# Nanobody mutations against mouse transcriptional adaptor 2-like

A histidine, the only one in the target sequence, stands near the end of a helix in mouse transcriptional adaptor 2-like. The starting nanobody was modelled against that helix and a nearby loop.

Target: GSSGSSGIDSGLSPSVLMASNSGRRSAPPLNLTGLPGTEKLNEKEKELCQVVRLVPGAYLEYKSALLNECHKQGGLRLAQARALIKIDVNKTRKIYDFLIREGYITKA

Starting nanobody: QVQLVESGGGLVQAGGSLRLSCAASGFTRSIEYMAWYRQAPGKEREWVAAIGAYRDITKYADSVKGRFTISRDNAKNTVYLQMNSLKPEDTAVYYCYVWSGGRYWGQGTQVTVSA

Backbone model:
Amino acid sequence: GSSGSSGIDSGLSPSVLMASNSGRRSAPPLNLTGLPGTEKLNEKEKELCQVVRLVPGAYLEYKSALLNECHKQGGLRLAQARALIKIDVNKTRKIYDFLIREGYITKA
Amino acid sequence: QVQLVESGGGLVQAGGSLRLSCAASGFTRSIEYMAWYRQAPGKEREWVAAIGAYRDITKYADSVKGRFTISRDNAKNTVYLQMNSLKPEDTAVYYCYVWSGGRYWGQGTQVTVSA
Repeated sequence: GSSGSSGIDSGLSPSVLMASNSGRRSAPPLNLTGLPGTEKLNEKEKELCQVVRLVPGAYLEYKSALLNECHKQGGLRLAQARALIKIDVNKTRKIYDFLIREGYITKA
Repeated sequence: QVQLVESGGGLVQAGGSLRLSCAASGFTRSIEYMAWYRQAPGKEREWVAAIGAYRDITKYADSVKGRFTISRDNAKNTVYLQMNSLKPEDTAVYYCYVWSGGRYWGQGTQVTVSA
């Protein structure tokens, strides 16, 4: 990860997008050029999608689901986020942490 | 200063329709989520419908699906709830809710559906 902290790998490196895991060099960032939904992302969301290698359309659907459940019940736990979106658990954690950090959702 | 102004409530016969409006003003941050909640006498406040900032994705409580429609006018920063086929059990105070870096609630508008 860009920051490399234990249990808290939600931050992104400034110029180099986060390496995915310990002991392994990350895949190159996803190229968003021409992908549908890219025009709906702000710059931080583009960086997230590139680093976690998630197409913008899928990200937007996952964001919508997490946002709705969070505000419907007054907060969202990571376990609930993992139950709502069925992708790699590390990607889910990064999306969850990002959405909290940027003020889209709150912890339960 | 932040304001949420609800309107459109009232008394209506069962089977009738009402359109609620919530005008949002004074927000300095983007509005990420807008929703309607309702609270009937003696009950807890319950979520009814929501609309997101991206692609206006809408979600509805099961009890109102097919009867209620949420929409927004981005130019006016206003969210609407079109309520059709109203039932006595829809009687409640309806509250506008906005998330914009924090929670904001309207004062509520009464909807009463007579049998």

Every structure and effect described here came from comparing computed models, and nothing was measured. Each trial altered the parent sequence, meaning the best design up to that point, and only improvements were carried forward. Numbering is sequential along each chain and follows no antibody scheme.

## Trial 1: Tyr54His

The binder's Tyr54, in CDR2, rested against target Lys40 and Leu60. Tyr54His rendered the binder less potent in the prediction. The variant could not be placed reliably, but the smaller, more polar ring probably covered the leucine and the lysine's carbon chain less well.

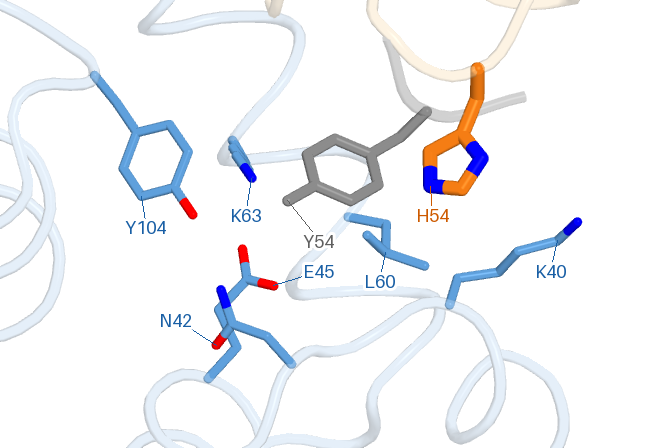
Tyr54His laid onto the parent's pose near target Lys40 and Leu60, with the old side chain gray, the new one orange and target residues blue. The close-ups each come from a single predicted structure, whose polar contacts are dashed; the text follows the consensus of the predictions, so the two can differ.

## Trial 2: Glu32Asp

Glu32, in the binder's CDR1, lay against target Tyr104. Versus the parent sequence, Glu32Asp was predicted to bind better, and it was kept. Aspartate preserved the tyrosine contact. Its shorter chain may have held the negative charge more favorably near target Lys63.

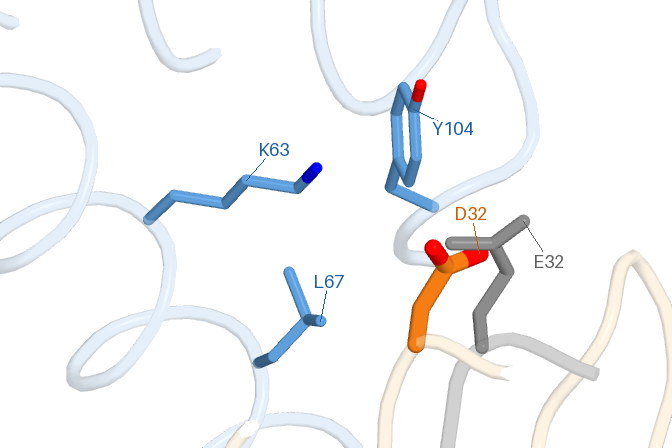
Glu32Asp with target Lys63, Leu67 and Tyr104.

## Trial 3: Ile57Arg

The binder's CDR2 residue Ile57 only grazed target Ser64. As a result of Ile57Arg, predicted affinity decreased. No dependable pose emerged. Although target Glu61 was nearby, another positive charge may have been unwelcome in a loop already carrying Arg55 and Lys59.

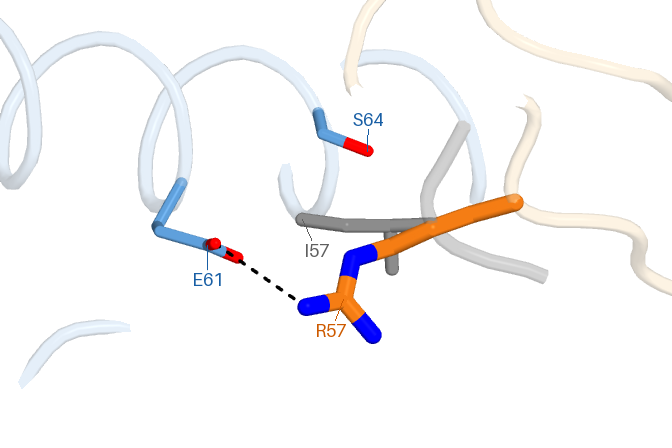
Ile57Arg with target Glu61 and Ser64.

## Trial 4: Asp32Asn

The binder's Asp32 leaned on target Tyr104. Asp32Asn left the modelled binder less potent. The tyrosine contact survived and binder Arg103 gained a hydrogen bond to the backbone of target Gly74, but binder Arg55 lost its salt bridge to target Glu61. Since asparagine is nearly the same shape as aspartate, the charge itself seemed to matter.

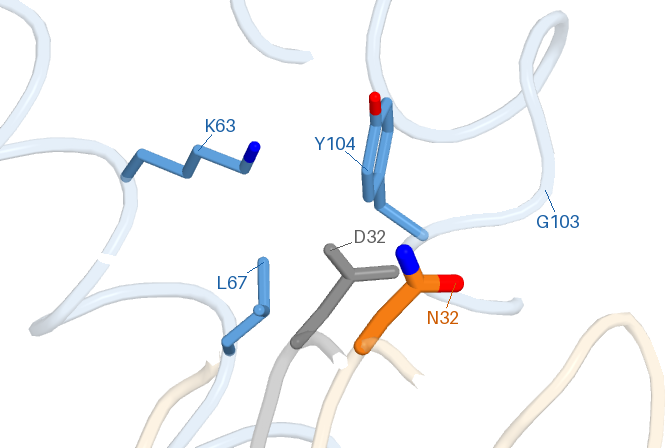
Asp32Asn with target Lys63, Leu67 and Tyr104.

## Trial 5: Ser30Pro and Ile57Arg

In the binder, CDR1 Ser30 had no lasting target contact, and Ile57 brushed target Ser64. Versus the parent sequence, the pair was predicted to bind far worse, and its placement was uncertain. The loss exceeded that from Ile57Arg alone, suggesting that proline added a cost, perhaps by constraining the CDR1 backbone.

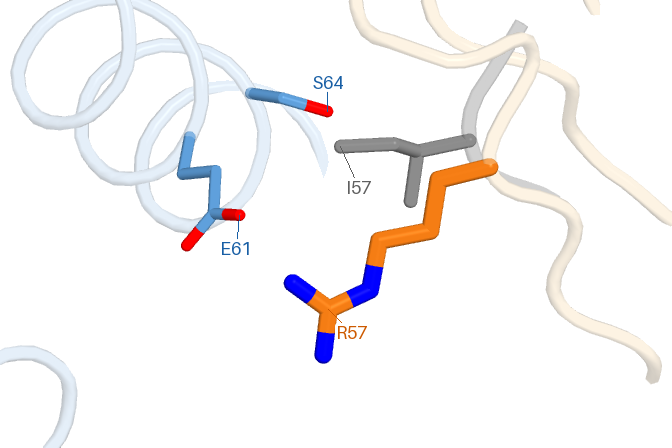
Ile57Arg, one of the two mutations, with target Glu61 and Ser64.

## Trial 6: Ala50Gln

The binder's Ala50, at the base of CDR2, made slight contact with target Asn68. With Ala50Gln, computed affinity fell sharply, and the model settled on no trustworthy pose. Glutamine could in principle hydrogen-bond to asparagine, but there was probably too little room for it.

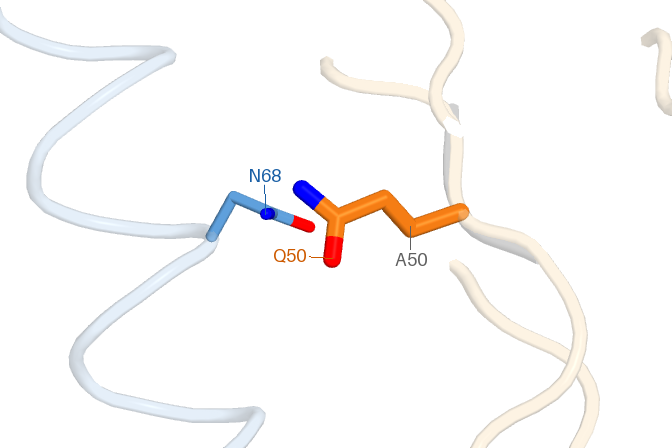
Ala50Gln laid onto the parent's pose beside target Asn68.

## Trial 7: Tyr33Lys

Tyr33, in the binder's CDR1, touched target Leu67, Asn68 and His71 and hydrogen-bonded to Asn68. Tyr33Lys rendered the binder far less potent in the prediction. The pose was unreliable, but a charge buried beside Leu67, with target Lys72 nearby, would plausibly be costly.

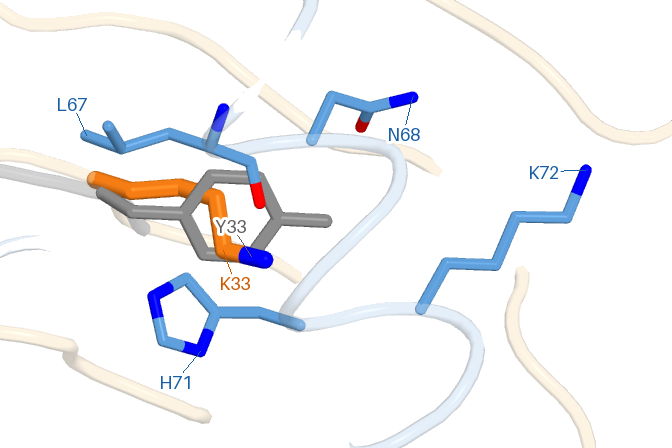
Tyr33Lys laid onto the parent's pose near target Leu67, Asn68, His71 and Lys72.

## Trial 8: Ala50Thr

The methyl group of binder Ala50 just reached target Asn68. Versus the parent sequence, Ala50Thr was expected to bind far worse, with no well-defined pose. Even this modest, branched enlargement appeared to be too much for the space.

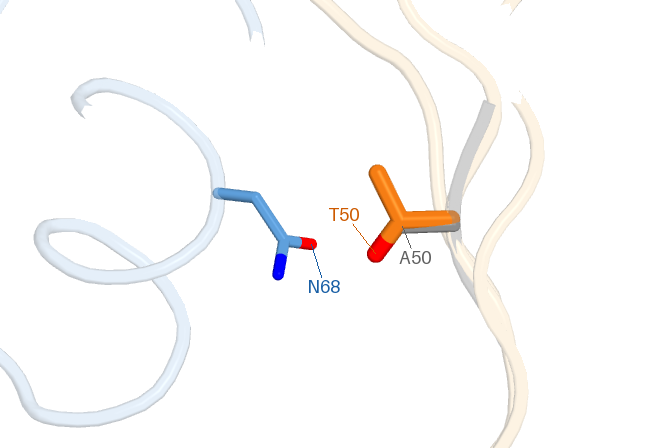
Ala50Thr laid onto the parent's pose beside target Asn68.

## Trial 9: Asp32Tyr

The binder's Asp32 sat against target Tyr104. As a result of Asp32Tyr, modelled affinity decreased. The new ring still met Tyr104, binder Trp47 gained contact and a hydrogen bond with target Asn68, and binder Arg103 reached target Gly74. As with asparagine, however, the salt bridge from binder Arg55 to target Glu61 disappeared, hinting that an acid at position 32 helped seat the whole binder.

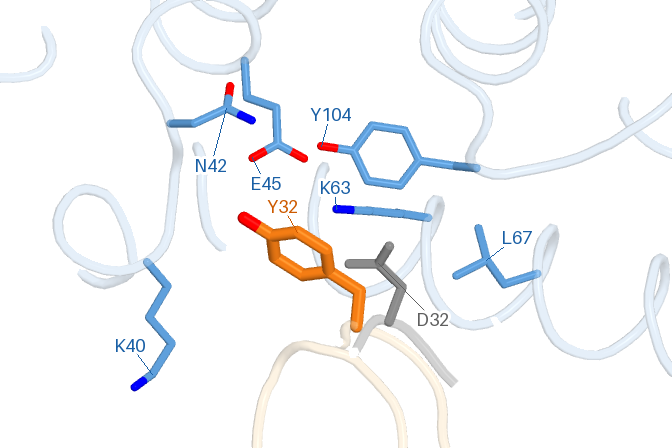
Asp32Tyr with target Lys40, Lys63, Leu67 and Tyr104.

## Trial 10: Ile57Lys and Trp99Ser

Binder Ile57 skimmed target Ser64. Trp99, in CDR3, covered target His71, Gly103, Tyr104 and Thr106 and hydrogen-bonded to the backbone of Gly103 and Tyr104. Together the mutations rendered the binder less potent in the model, which could not place it with confidence. The added charge, the lost ring or both could have been responsible.

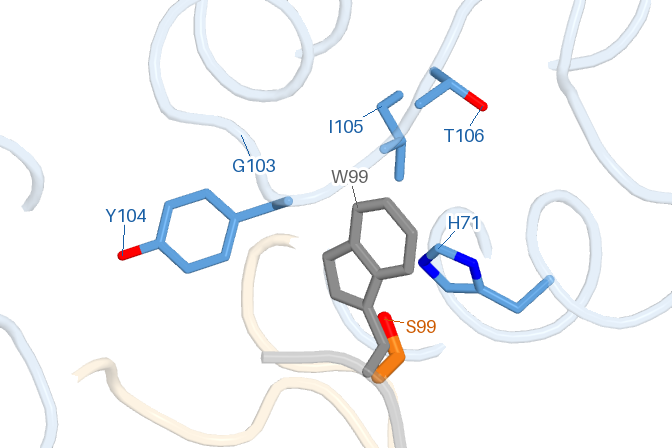
Trp99Ser, one of the two mutations, laid onto the parent's pose near target His71, Gly103, Tyr104 and Thr106.

## Trial 11: Arg29Gly

The binder's CDR1 residue Arg29 donated a hydrogen bond to the backbone of target Glu102. Versus the parent sequence, Arg29Gly was predicted to bind worse, and its pose was doubtful. Glycine has no side chain to make that bond and may also have loosened the loop.

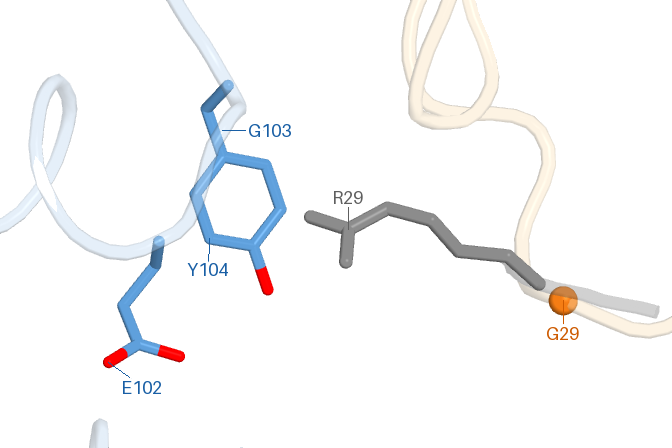
Arg29Gly with target Glu102, Gly103 and Tyr104.

## Trial 12: Ala50Ile

Binder Ala50 lay at the edge of contact with target Asn68. Ala50Ile brought a large drop in predicted affinity and no credible pose. Polar and nonpolar replacements had now fared alike, pointing to size as the likely limit.

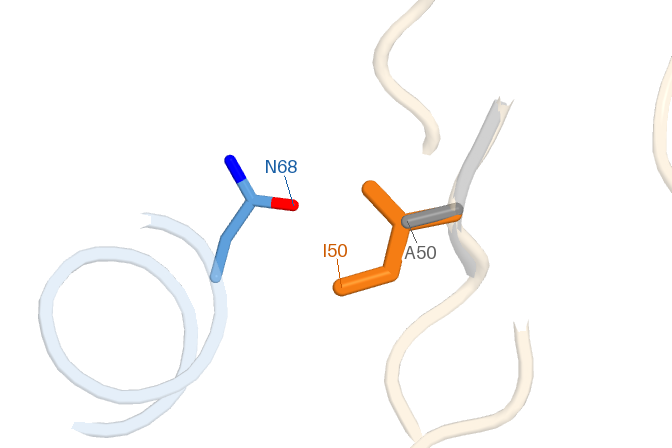
Ala50Ile laid onto the parent's pose beside target Asn68.

## Trial 13: Ile57Tyr

Binder Ile57 had only a glancing contact with target Ser64. Ile57Tyr rendered the binder more potent in the prediction and entered the parent sequence. The tyrosine lay across target Ser64 and Ala65. These small residues probably left a shallow surface that a flat, uncharged ring covered better than isoleucine or arginine.

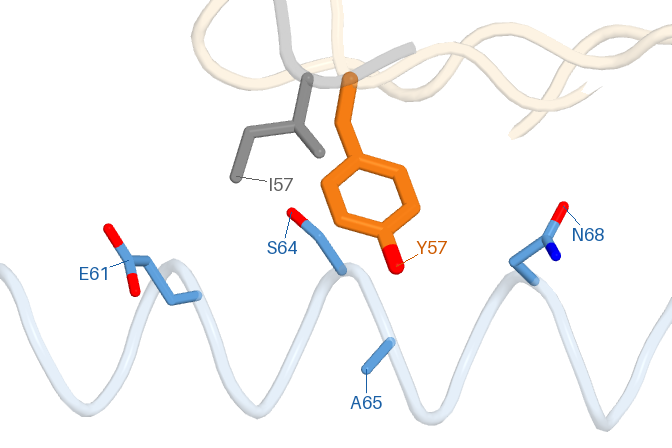
Ile57Tyr with target Glu61, Ser64, Ala65 and Asn68.

## Trial 14: Arg29Tyr

Binder Arg29 was hydrogen-bonded to the backbone of target Glu102. Versus the parent sequence, Arg29Tyr was computed to bind worse. Tyrosine found no consistent target contact. Taken with the glycine result, this suggested that arginine's reach and charge counted for more than bulk.

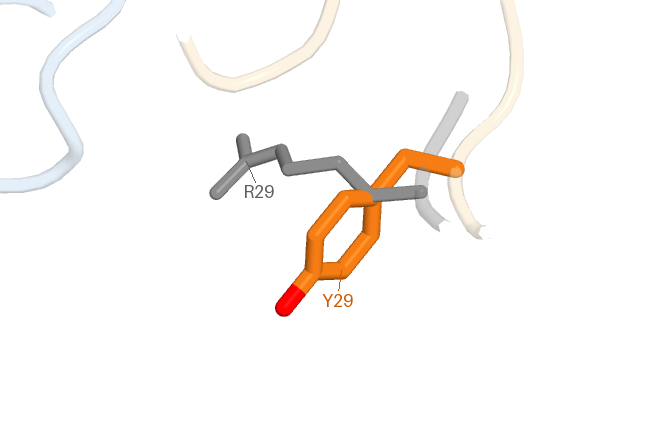
Arg29Tyr, with the parent laid onto the new pose and no target residue close enough to draw.

## Trial 15: Tyr33Leu

Binder Tyr33 spanned target Leu67, Asn68 and His71, with a hydrogen bond to Asn68. As a result of Tyr33Leu, predicted affinity increased greatly, and the mutation was retained. Leucine touched Leu67 and Asn68, while binder Trp47 and Ala50 closed on Asn68, Trp47 adding a hydrogen bond.

Binder Lys59 left Asn68, and binder Tyr37 and Trp99 lost hydrogen bonds to the backbone of target His71 and Gly103, respectively. A compact hydrophobic side chain apparently let the helix settle more snugly, outweighing those losses.

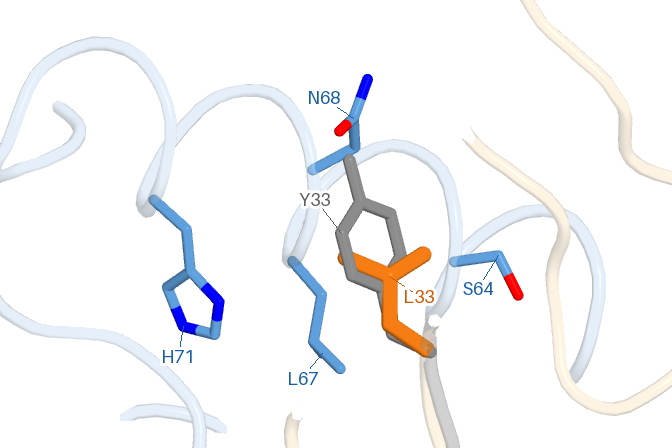
Tyr33Leu, with the parent laid onto the new pose, near target Leu67, Asn68 and His71.

## Trial 16: Trp99Leu

Binder Trp99 now contacted target Leu67, His71 and Tyr104. Trp99Leu rendered the modelled binder far less potent. Of those partners, leucine kept only Leu67. Binder Leu33 also lost Leu67, and Ala50 lost target Asn68, so the large ring had probably supported the surrounding fit in this parent.

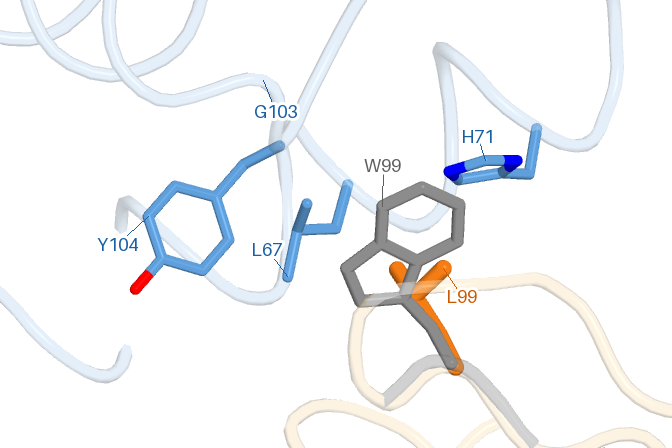
Trp99Leu with target Leu67, His71, Gly103 and Tyr104.

## Trial 17: Gly52Thr and Trp99Leu

The binder's Gly52, in CDR2, scarcely met target Ser64, while Trp99 bridged target Leu67, His71 and Tyr104. Versus the parent sequence, the pair was predicted to bind better, and both were kept. Thr52 pressed against Ser64, and Leu99 against Tyr104.

Binder Leu33 and Trp47 gained contact with target His71, at the cost of Leu33's contact and Trp47's hydrogen bond with target Asn68. Binder Asp32 shifted from target Lys63 to Tyr104. Comparison with Trp99Leu alone showed that Thr52 made the difference, perhaps by filling a gap and favoring a seating that suited leucine. It was never tested alongside Trp99.

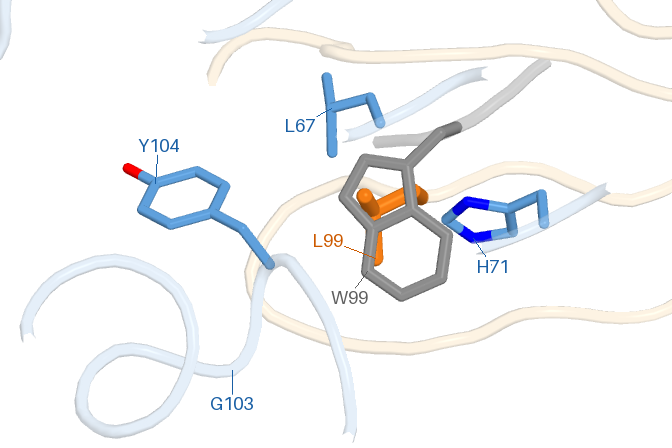
Trp99Leu, one of the two mutations, with target Leu67, His71, Gly103 and Tyr104.

## Trial 18: Leu99Ser

Binder Leu99 rested on target Tyr104. As a result of Leu99Ser, predicted affinity fell steeply. Serine hardly reached the tyrosine. Binder Tyr97 lost its hydrogen bond to target His71, and binder Arg103 lost those to the backbone of target Gly103 and Tyr104. New contacts from binder Asp32, Tyr37 and Tyr54 did not compensate, suggesting that CDR3 needed hydrophobic bulk here to stay anchored.

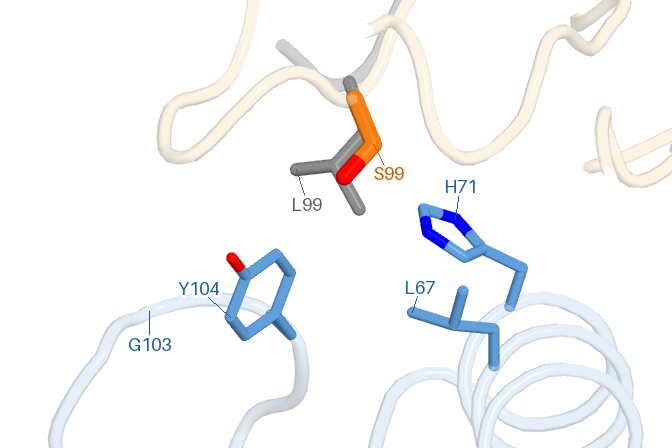
Leu99Ser with target Leu67, His71, Gly103 and Tyr104.

## The resulting design

The best design came from trial 17 and carried Glu32Asp, Tyr33Leu, Gly52Thr, Ile57Tyr and Trp99Leu. It was predicted to bind far better than the starting nanobody, with a confidently modelled interface.

Final sequence: QVQLVESGGGLVQAGGSLRLSCAASGFTRSIDLMAWYRQAPGKEREWVAAITAYRDYTKYADSVKGRFTISRDNAKNTVYLQMNSLKPEDTAVYYCYVLSGGRYWGQGTQVTVSA

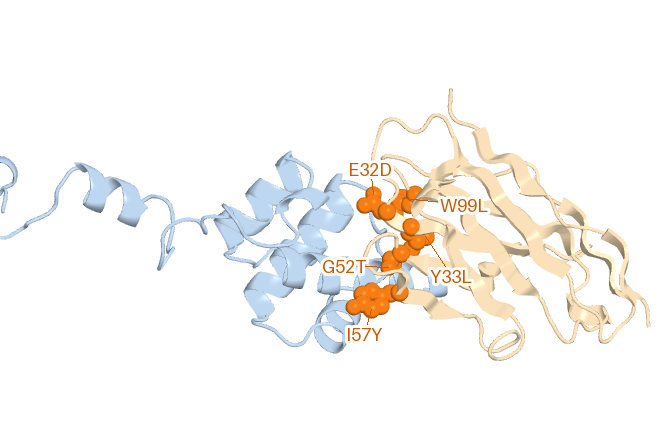
The final complex, with the target pale blue, the binder pale orange and side chains that differ from the start as orange spheres.

## What the predictions favor

The models favored enclosing target His71 with binder Leu33, Trp47 and hydrogen-bonding Tyr97, with Leu33 also covering target Leu67. Target Tyr104 was held by binder Asp32, Leu99 and a backbone hydrogen bond from Arg103. Position 99 wanted hydrophobic bulk, with leucine favored only in the company of Thr52.

Along the helix, uncharged binder residues suited the surface: Thr52 and Tyr57 over target Ser64, and Tyr54 over target Lys40 and Leu60. Tyr57 also hydrogen-bonded to target Glu61. Binder Asp32, Arg55 and Lys59 formed salt bridges with target Lys63, Glu61 and Glu69, respectively, although Lys59 sat near the like charge of target Lys72. Of those three, only position 32 was varied.

On the binder, the predictions argued against enlarging Ala50, placing a positive charge at 33 or 57, removing the acid at 32, or putting histidine at 54, serine at 99 or, probably, proline at 30. They also favored keeping Arg29, although it was not among the final contacts.